Engineer: The target is a GIY-YIG domain-containing protein: MFQELEKYKSSNYFTFTKDESLEEKCNAPEGASGVYLVYSVENSTKELVMVGSSGTIQNNGDLKTKNGGLYDKIVNGQQFVKSARKYTWPTQMEKENIDALEVVWYETFNTESKGIPTSVEGYVLQEFFAENNRLPRWNVAF

The starting antibody Fv, numbered sequentially along each chain, is: VH: EVQLVESGGGLIQPGGSLRLSCAASGFTVGYYDMSWVRQAPGKGLEWVSVIDVKGNTYYADSVKGRFTISRDNSKNTLYLQMSSLRAEDTAVYYCARIRATALAYWGQGTMVTVSS VL: DIQMTQSPFTLSASVGDRVTITCRASQSIEDLVNWYQQKPGKAPKLLIYAADLLQSGVPSRFSGSESGTDFTLTISSLQPEDFATYYCQQFLAPPWTFGQGTKVEIK

Predicted starting complex, target first:
Amino acid sequence: MFQELEKYKSSNYFTFTKDESLEEKCNAPEGASGVYLVYSVENSTKELVMVGSSGTIQNNGDLKTKNGGLYDKIVNGQQFVKSARKYTWPTQMEKENIDALEVVWYETFNTESKGIPTSVEGYVLQEFFAENNRLPRWNVAF
Amino acid sequence: EVQLVESGGGLIQPGGSLRLSCAASGFTVGYYDMSWVRQAPGKGLEWVSVIDVKGNTYYADSVKGRFTISRDNSKNTLYLQMSSLRAEDTAVYYCARIRATALAYWGQGTMVTVSS
Amino acid sequence: DIQMTQSPFTLSASVGDRVTITCRASQSIEDLVNWYQQKPGKAPKLLIYAADLLQSGVPSRFSGSESGTDFTLTISSLQPEDFATYYCQQFLAPPWTFGQGTKVEIK
């Protein structure tokens, strides 16, 4: 539970099972910049397995967004192999016997909030590390 | 139940045009990446084209510039518009739906014969 | 393009035999290999994806494995309904190329 994230008013979540379309299920806004947290759901138990972000701050304080923002990063970002999550998440869930994922996203940088996405990602990862002495199991490095 | 039914195949002369249709049921075609694969008589499988959910399209070099993949979500149908057909395009054409990292669901195919 | 070299091209076996089909990729493709079964006059059917995961409804006598760029489909005890042609396919990058196929004939 990451209380510093509660201040970000533009946030939501979605669930994803390995037989669904990630493109259909993902409700993260295109063009939005922030962070997303991925939880595995196994027999009603949730585990944080990944933290990621979209958007970087330039020296002049402007936000440099990737095409499609949070939506594009979640759906089309590569993970596990050199292929998009829309393909690799169902496969990885099968390998690990994961029933579902719950993805929680936060728009951290907009007109109302100036949470630098990589800094907020780092905050979440640091809190996880302080409690567990490791990164979430799908985060290879930070 | 996922079903894919191809139609529109037939006999056509070289240089001609033909449009293949793939009617989908049991899922919404616009929510999945969809592909065409072909098989010449007595030969192996050859990937032809894919359209992703955002509408980006990709083609094998052998058909690029001559074939166009498209879909009509209101009819839940995938299309392959073929033009400048050559004898080498003679094949059974299958449509397929991608799931995970594979072509998981296939139609039964429609035959295209390009012959004088 | 990534080439998939499949062997053997033809294989004769008896019911109950252990059958092994091999596919080699021309470069690293991680585990992005699929195996398909095709019977005469029918569409291909997905058997295995991600090198070793069985598609729903596929009998457990089918298995897949990988070692580097070599990939193997194994049928532990051949059944009469397994007489078919088998294809490997890489799914790393378009064009998603197939192997040439292996026709399994029952003696």

Analyst: Every structure and binding outcome here is predicted by modelling, not measured.

Engineer: How would VL D31A+L32R change engagement with the target?

Analyst: It weakens predicted engagement. In the parent's CDR-L1, D31 forms a salt bridge with target K95, and L32 rests against target V81. The mutant has no reliable placement. Losing the bridge or putting a charge beside valine could each be responsible.

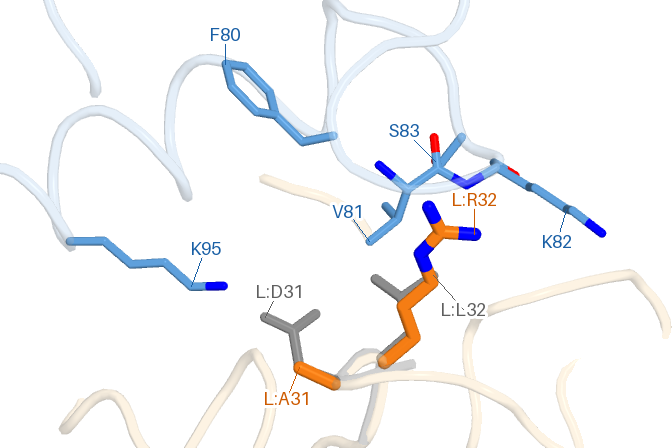
VL D31A+L32R overlaid on the parent's pose near target V81 and K95, with old side chains gray, new ones orange and target residues blue. Only one of the repeated predictions is pictured each time, with dashes for its possible hydrogen bonds; the description keeps to bonds found in a majority of the models.

Engineer: Rate VH K54R + VL L92F: helps, hurts, or neutral?

Analyst: It hurts, in the prediction. VH K54 in CDR-H2 pairs with target E30 and lies against Y71, while VL L92 in CDR-L3 grazes target K82. Arginine keeps the charge and both replacements add bulk, but the mutant's pose is too uncertain to assign blame.

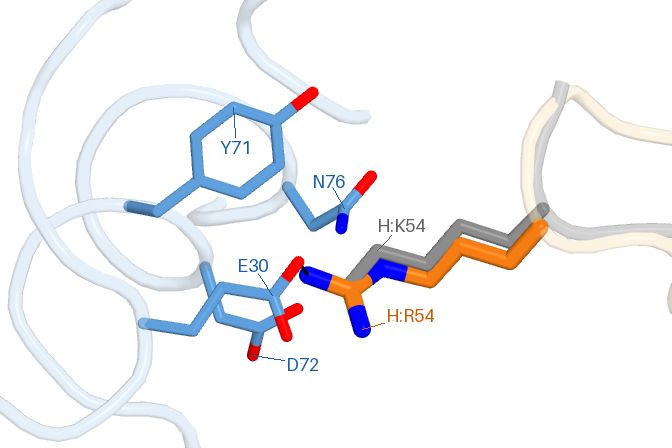
VH K54R with target E30 and Y71.

Engineer: Is VH Y31R+D52W+V53K likely to make the binder stickier?

Analyst: No, it is predicted to be less sticky. VH Y31 lies against target E24 and makes a backbone hydrogen bond to S21, VH D52 skims target K86, and VH V53 meets target E23. Positive charges might seem suited to those glutamates, yet no dependable complex emerges. The added bulk may crowd the site.

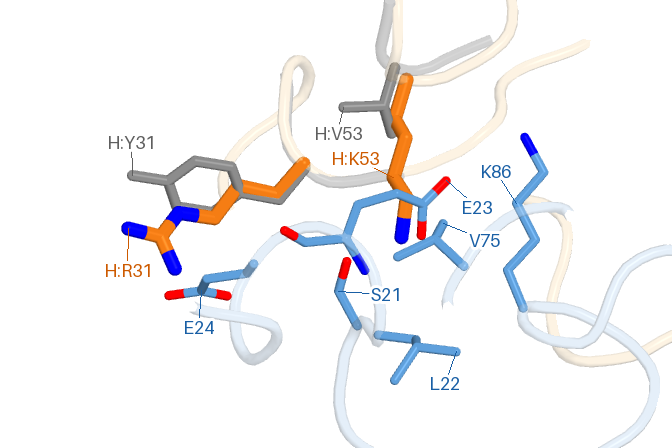
VH Y31R+V53K overlaid on the parent's pose near target S21, E23 and E24.

Engineer: What happens to binding with VL E30N+L53Y?

Analyst: Predicted binding goes down. VL E30 touches target V81 and hydrogen-bonds to the K82 backbone, while VL L53 in CDR-L2 leans on target E94 and K95. One edit shortens and neutralizes a side chain, and the other adds a ring. Without a trustworthy pose, the cause stays open.

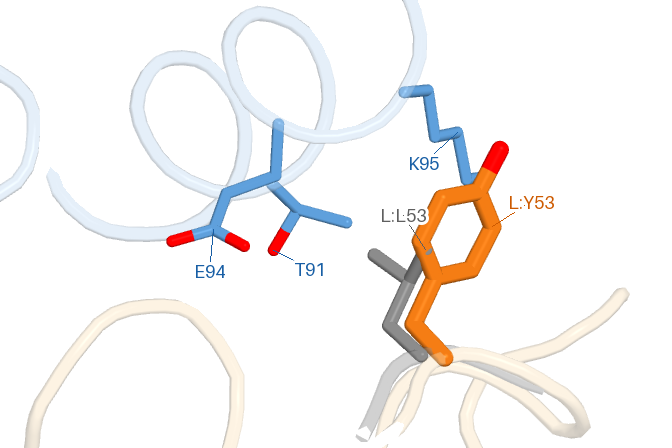
VL L53Y with target T91, E94 and K95.

Engineer: How would VH Y32F+K54R + VL Y49F change engagement?

Analyst: It strengthens predicted engagement, making this the parent. Both tyrosines lose their hydroxyls and gain neighbors: VH F32 adds target E20 to S21, and framework VL F49 adds target E94 to T91. VH R99 gains a salt bridge with E94, which VL L53 releases, while VH R54 only brushes target E30 and Y71. No edit earns sole credit, but K54R is tolerated here, casting suspicion on VL L92F earlier.

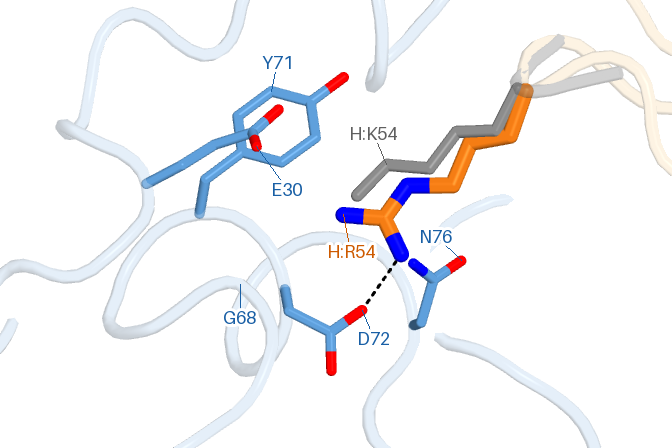
VH K54R with target E30, Y71 and D72.

Engineer: Rate VL D31N: helps, hurts, or neutral?

Analyst: It helps in the model and is carried forward. The salt bridge with target K95 disappears, and asparagine only skims V81 and K95. These contacts don't explain the gain, but the bridge looks dispensable, so L32R may have been the first mutant's problem.

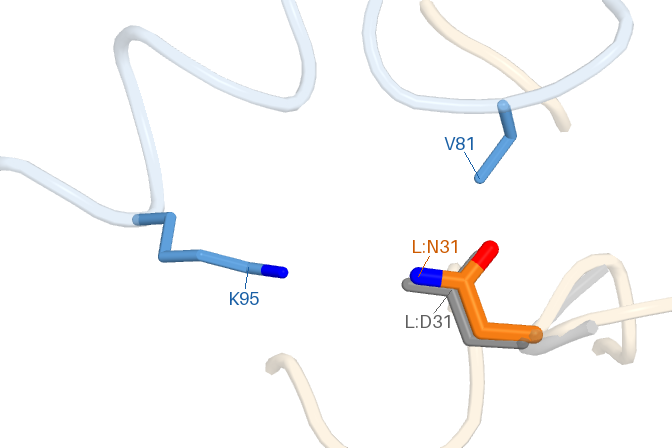
VL D31N with target V81 and K95.

Engineer: Is VH R99G+A100G+T101K likely to be stickier?

Analyst: No, it is predicted to be far less sticky, with no settled pose. In the parent's CDR-H3, R99 bridges target D19 and E94 and hydrogen-bonds to the K18 backbone. VH A100 sits on target P90 and T91, and VH T101 on target Y87. The glycines remove side chains and may loosen the loop, while lysine may fit poorly.

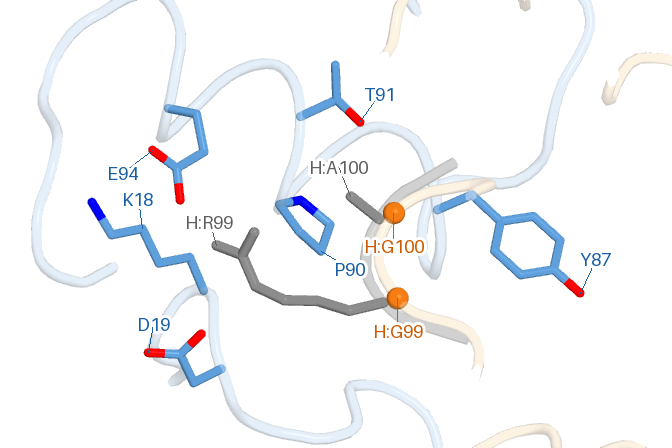
VH R99G+A100G overlaid on the parent's pose near target D19, P90, T91 and E94.

Engineer: What happens to binding with VL L32T+L92K?

Analyst: Predicted binding drops sharply, and the model cannot place the mutant reliably. The leucines lie against target V81 and at the edge of K82, respectively. Threonine offers less nonpolar surface, and lysine could repel K82. Both positions may prefer leucine, though neither is changed alone.

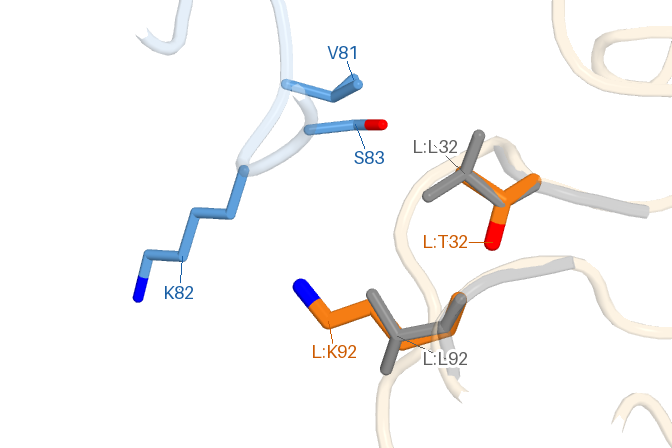
VL L32T+L92K with target V81, K82 and S83.

Engineer: How would VH R54V + VL L53K change engagement?

Analyst: It greatly weakens predicted engagement, leaving the pose unresolved. In the current parent's model, VH R54 forms a salt bridge with target E30 and rests on Y71. Valine lacks that charge and reach. Replacing VL L53 also puts a positive charge where leucine meets target K95, so either edit could contribute.

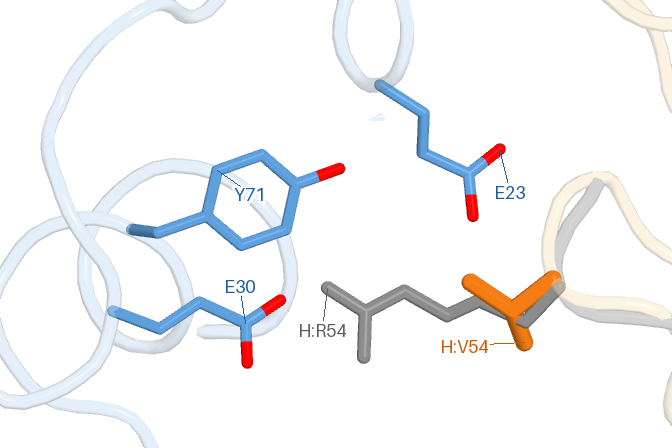
VH R54V overlaid on the parent's pose near target E30 and Y71.

Engineer: Rate VH T101P: helps, hurts, or neutral?

Analyst: It hurts badly in the prediction. Threonine nestles against target Y87, whereas the mutant finds no convincing placement. Proline removes a hydroxyl and the backbone NH and restricts the backbone, which may distort CDR-H3.

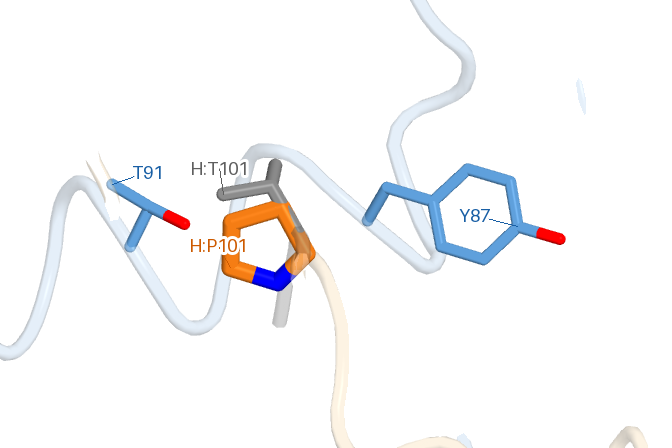
VH T101P with target Y87 and T91.

Engineer: Is VH V53A likely to be stickier?

Analyst: Yes, it is predicted to be stickier and becomes the parent. Alanine touches target E23 just as valine does, so no new contact accounts for the gain. A smaller side chain may ease the fit, consistent with the poorer mutant containing V53K.

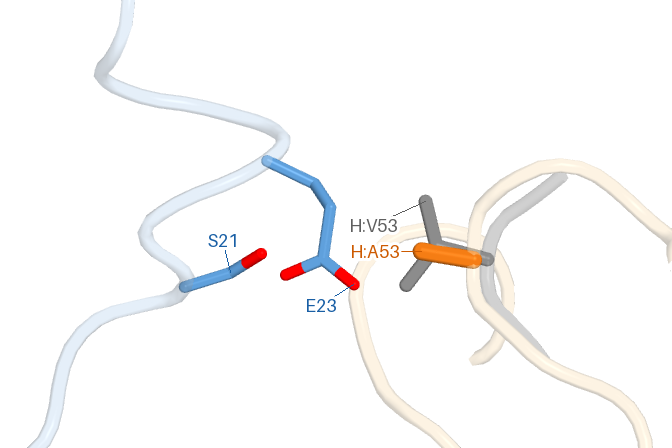
VH V53A with target S21 and E23.

Engineer: What happens to binding with VH Y31I+F32I + VL E30D?

Analyst: It goes down in the model. VH I31 keeps tyrosine's contacts with target S21 and E24, but VH I32 loses target E20, retaining only S21. VL D30 keeps target V81 and the hydrogen bond to the K82 backbone, but no longer packs against K82. Shorter reach at those two positions may explain the decline.

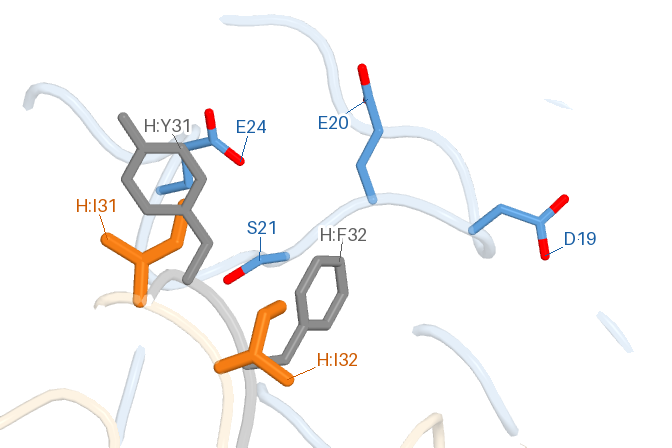
VH Y31I+F32I with target E20, S21 and E24.

Engineer: How would VH T101P change engagement now that the parent carries VH A53?

Analyst: It again greatly weakens predicted engagement. The parent's threonine still meets target Y87, and the mutant's pose remains uncertain, suggesting that proline suits this loop position poorly in either background.

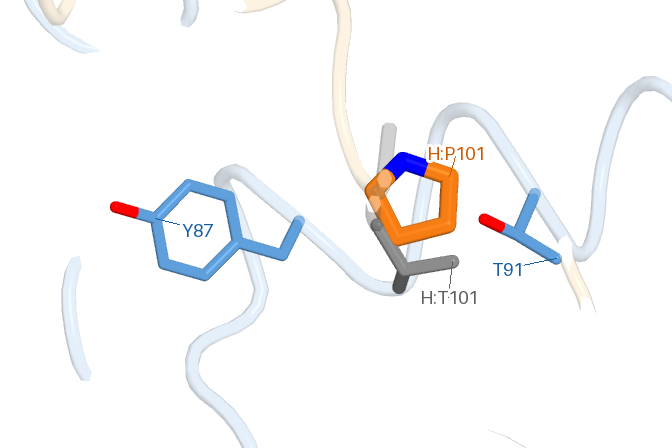
VH T101P beside target Y87 and T91.

Engineer: Rate VH D52E+R99W: helps, hurts, or neutral?

Analyst: It helps in the prediction, and both edits are kept. By now VH D52 forms a salt bridge with target K86, which glutamate preserves. VH W99 gives up arginine's bridges to target D19 and E94, but hydrogen-bonds to D19 and the K18 backbone and still lies against E94. Its broad ring may compensate for the lost charge, though the two edits' effects cannot be separated.

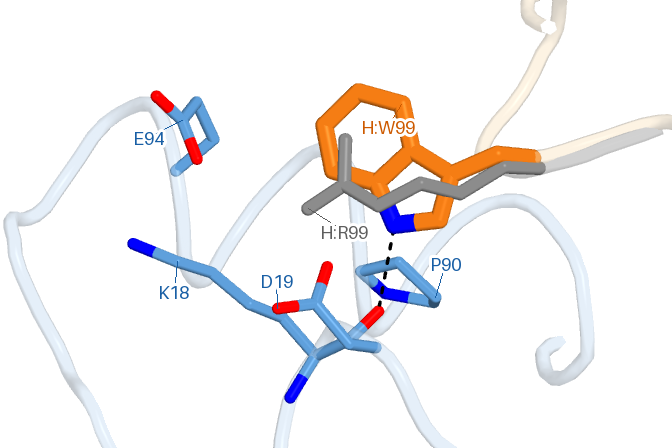
VH R99W with target K18, D19 and E94.

Engineer: Is VH R97N likely to be stickier?

Analyst: No, it is predicted to be less sticky. Arginine only grazes target D19, and asparagine makes no lasting target contact. Nearby, VH W99 loses its packing with target E94, and VH A100 with target P90. R97 may therefore support the shape of CDR-H3.

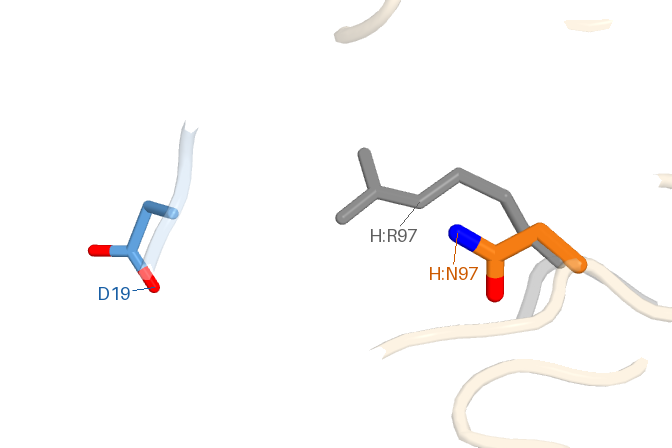
VH R97N with target D19.

Engineer: What happens to binding with VH D33S+E52L+R54F?

Analyst: Predicted binding falls steeply, with no credible pose. VH D33 and E52 both pair with target K86, and D33 also hydrogen-bonds to and rests on target Y87, despite the like charge of E23 nearby. VH R54 bridges target E30 and hydrogen-bonds to Y71. Neutralizing all three plausibly dismantles this polar network.

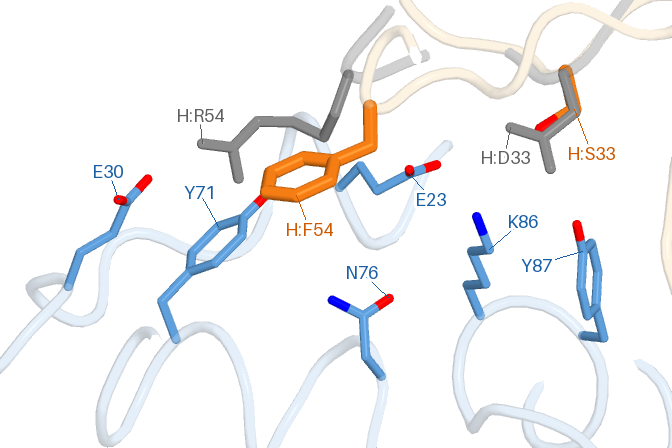
VH D33S+R54F overlaid on the parent's pose near target E30, Y71, K86 and Y87.

Engineer: Which design comes out best overall?

Analyst: The one carrying VH Y32F+D52E+V53A+K54R+R99W and VL D31N+Y49F. Its predicted binding is far better than the start's, and its interface is confidently modelled: VH: EVQLVESGGGLIQPGGSLRLSCAASGFTVGYFDMSWVRQAPGKGLEWVSVIEARGNTYYADSVKGRFTISRDNSKNTLYLQMSSLRAEDTAVYYCARIWATALAYWGQGTMVTVSS VL: DIQMTQSPFTLSASVGDRVTITCRASQSIENLVNWYQQKPGKAPKLLIFAADLLQSGVPSRFSGSESGTDFTLTISSLQPEDFATYYCQQFLAPPWTFGQGTKVEIK

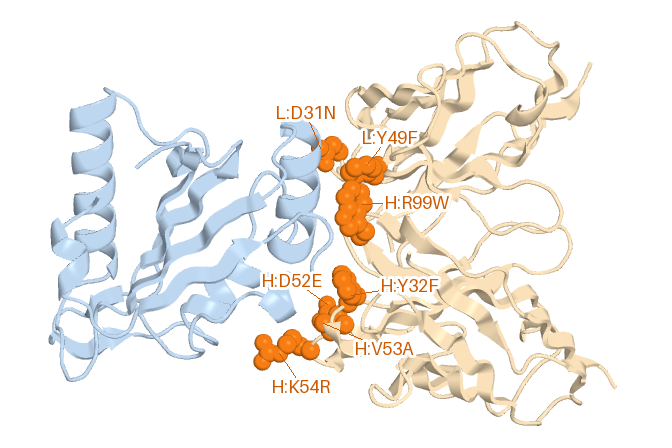
The final complex, with the target pale blue, the binder pale orange and side chains that differ from the start as orange spheres.

Engineer: What does this target want from a binder?

Analyst: The predictions favor acids at VH 33 and 52 facing target K86, and a long positive side chain at VH 54 facing target E30 and Y71. They favor a small residue at VH 53 and phenylalanine at VH 32 and VL 49. In CDR-H3, I98 and T101 meet target Y87, A100 covers target P90 and T91, and W99 spans target D19 and E94, apparently supported by R97. The preferred VL keeps leucines at 32, 53 and 92, glutamate at 30 and neutral asparagine at 31.

They disfavor proline at VH 101 and asparagine at VH 97. With less certainty, since those edits come in groups, they also disfavor glycines at VH 99 and 100, positive charges replacing the VL leucines, and neutralizing the charged VH cluster.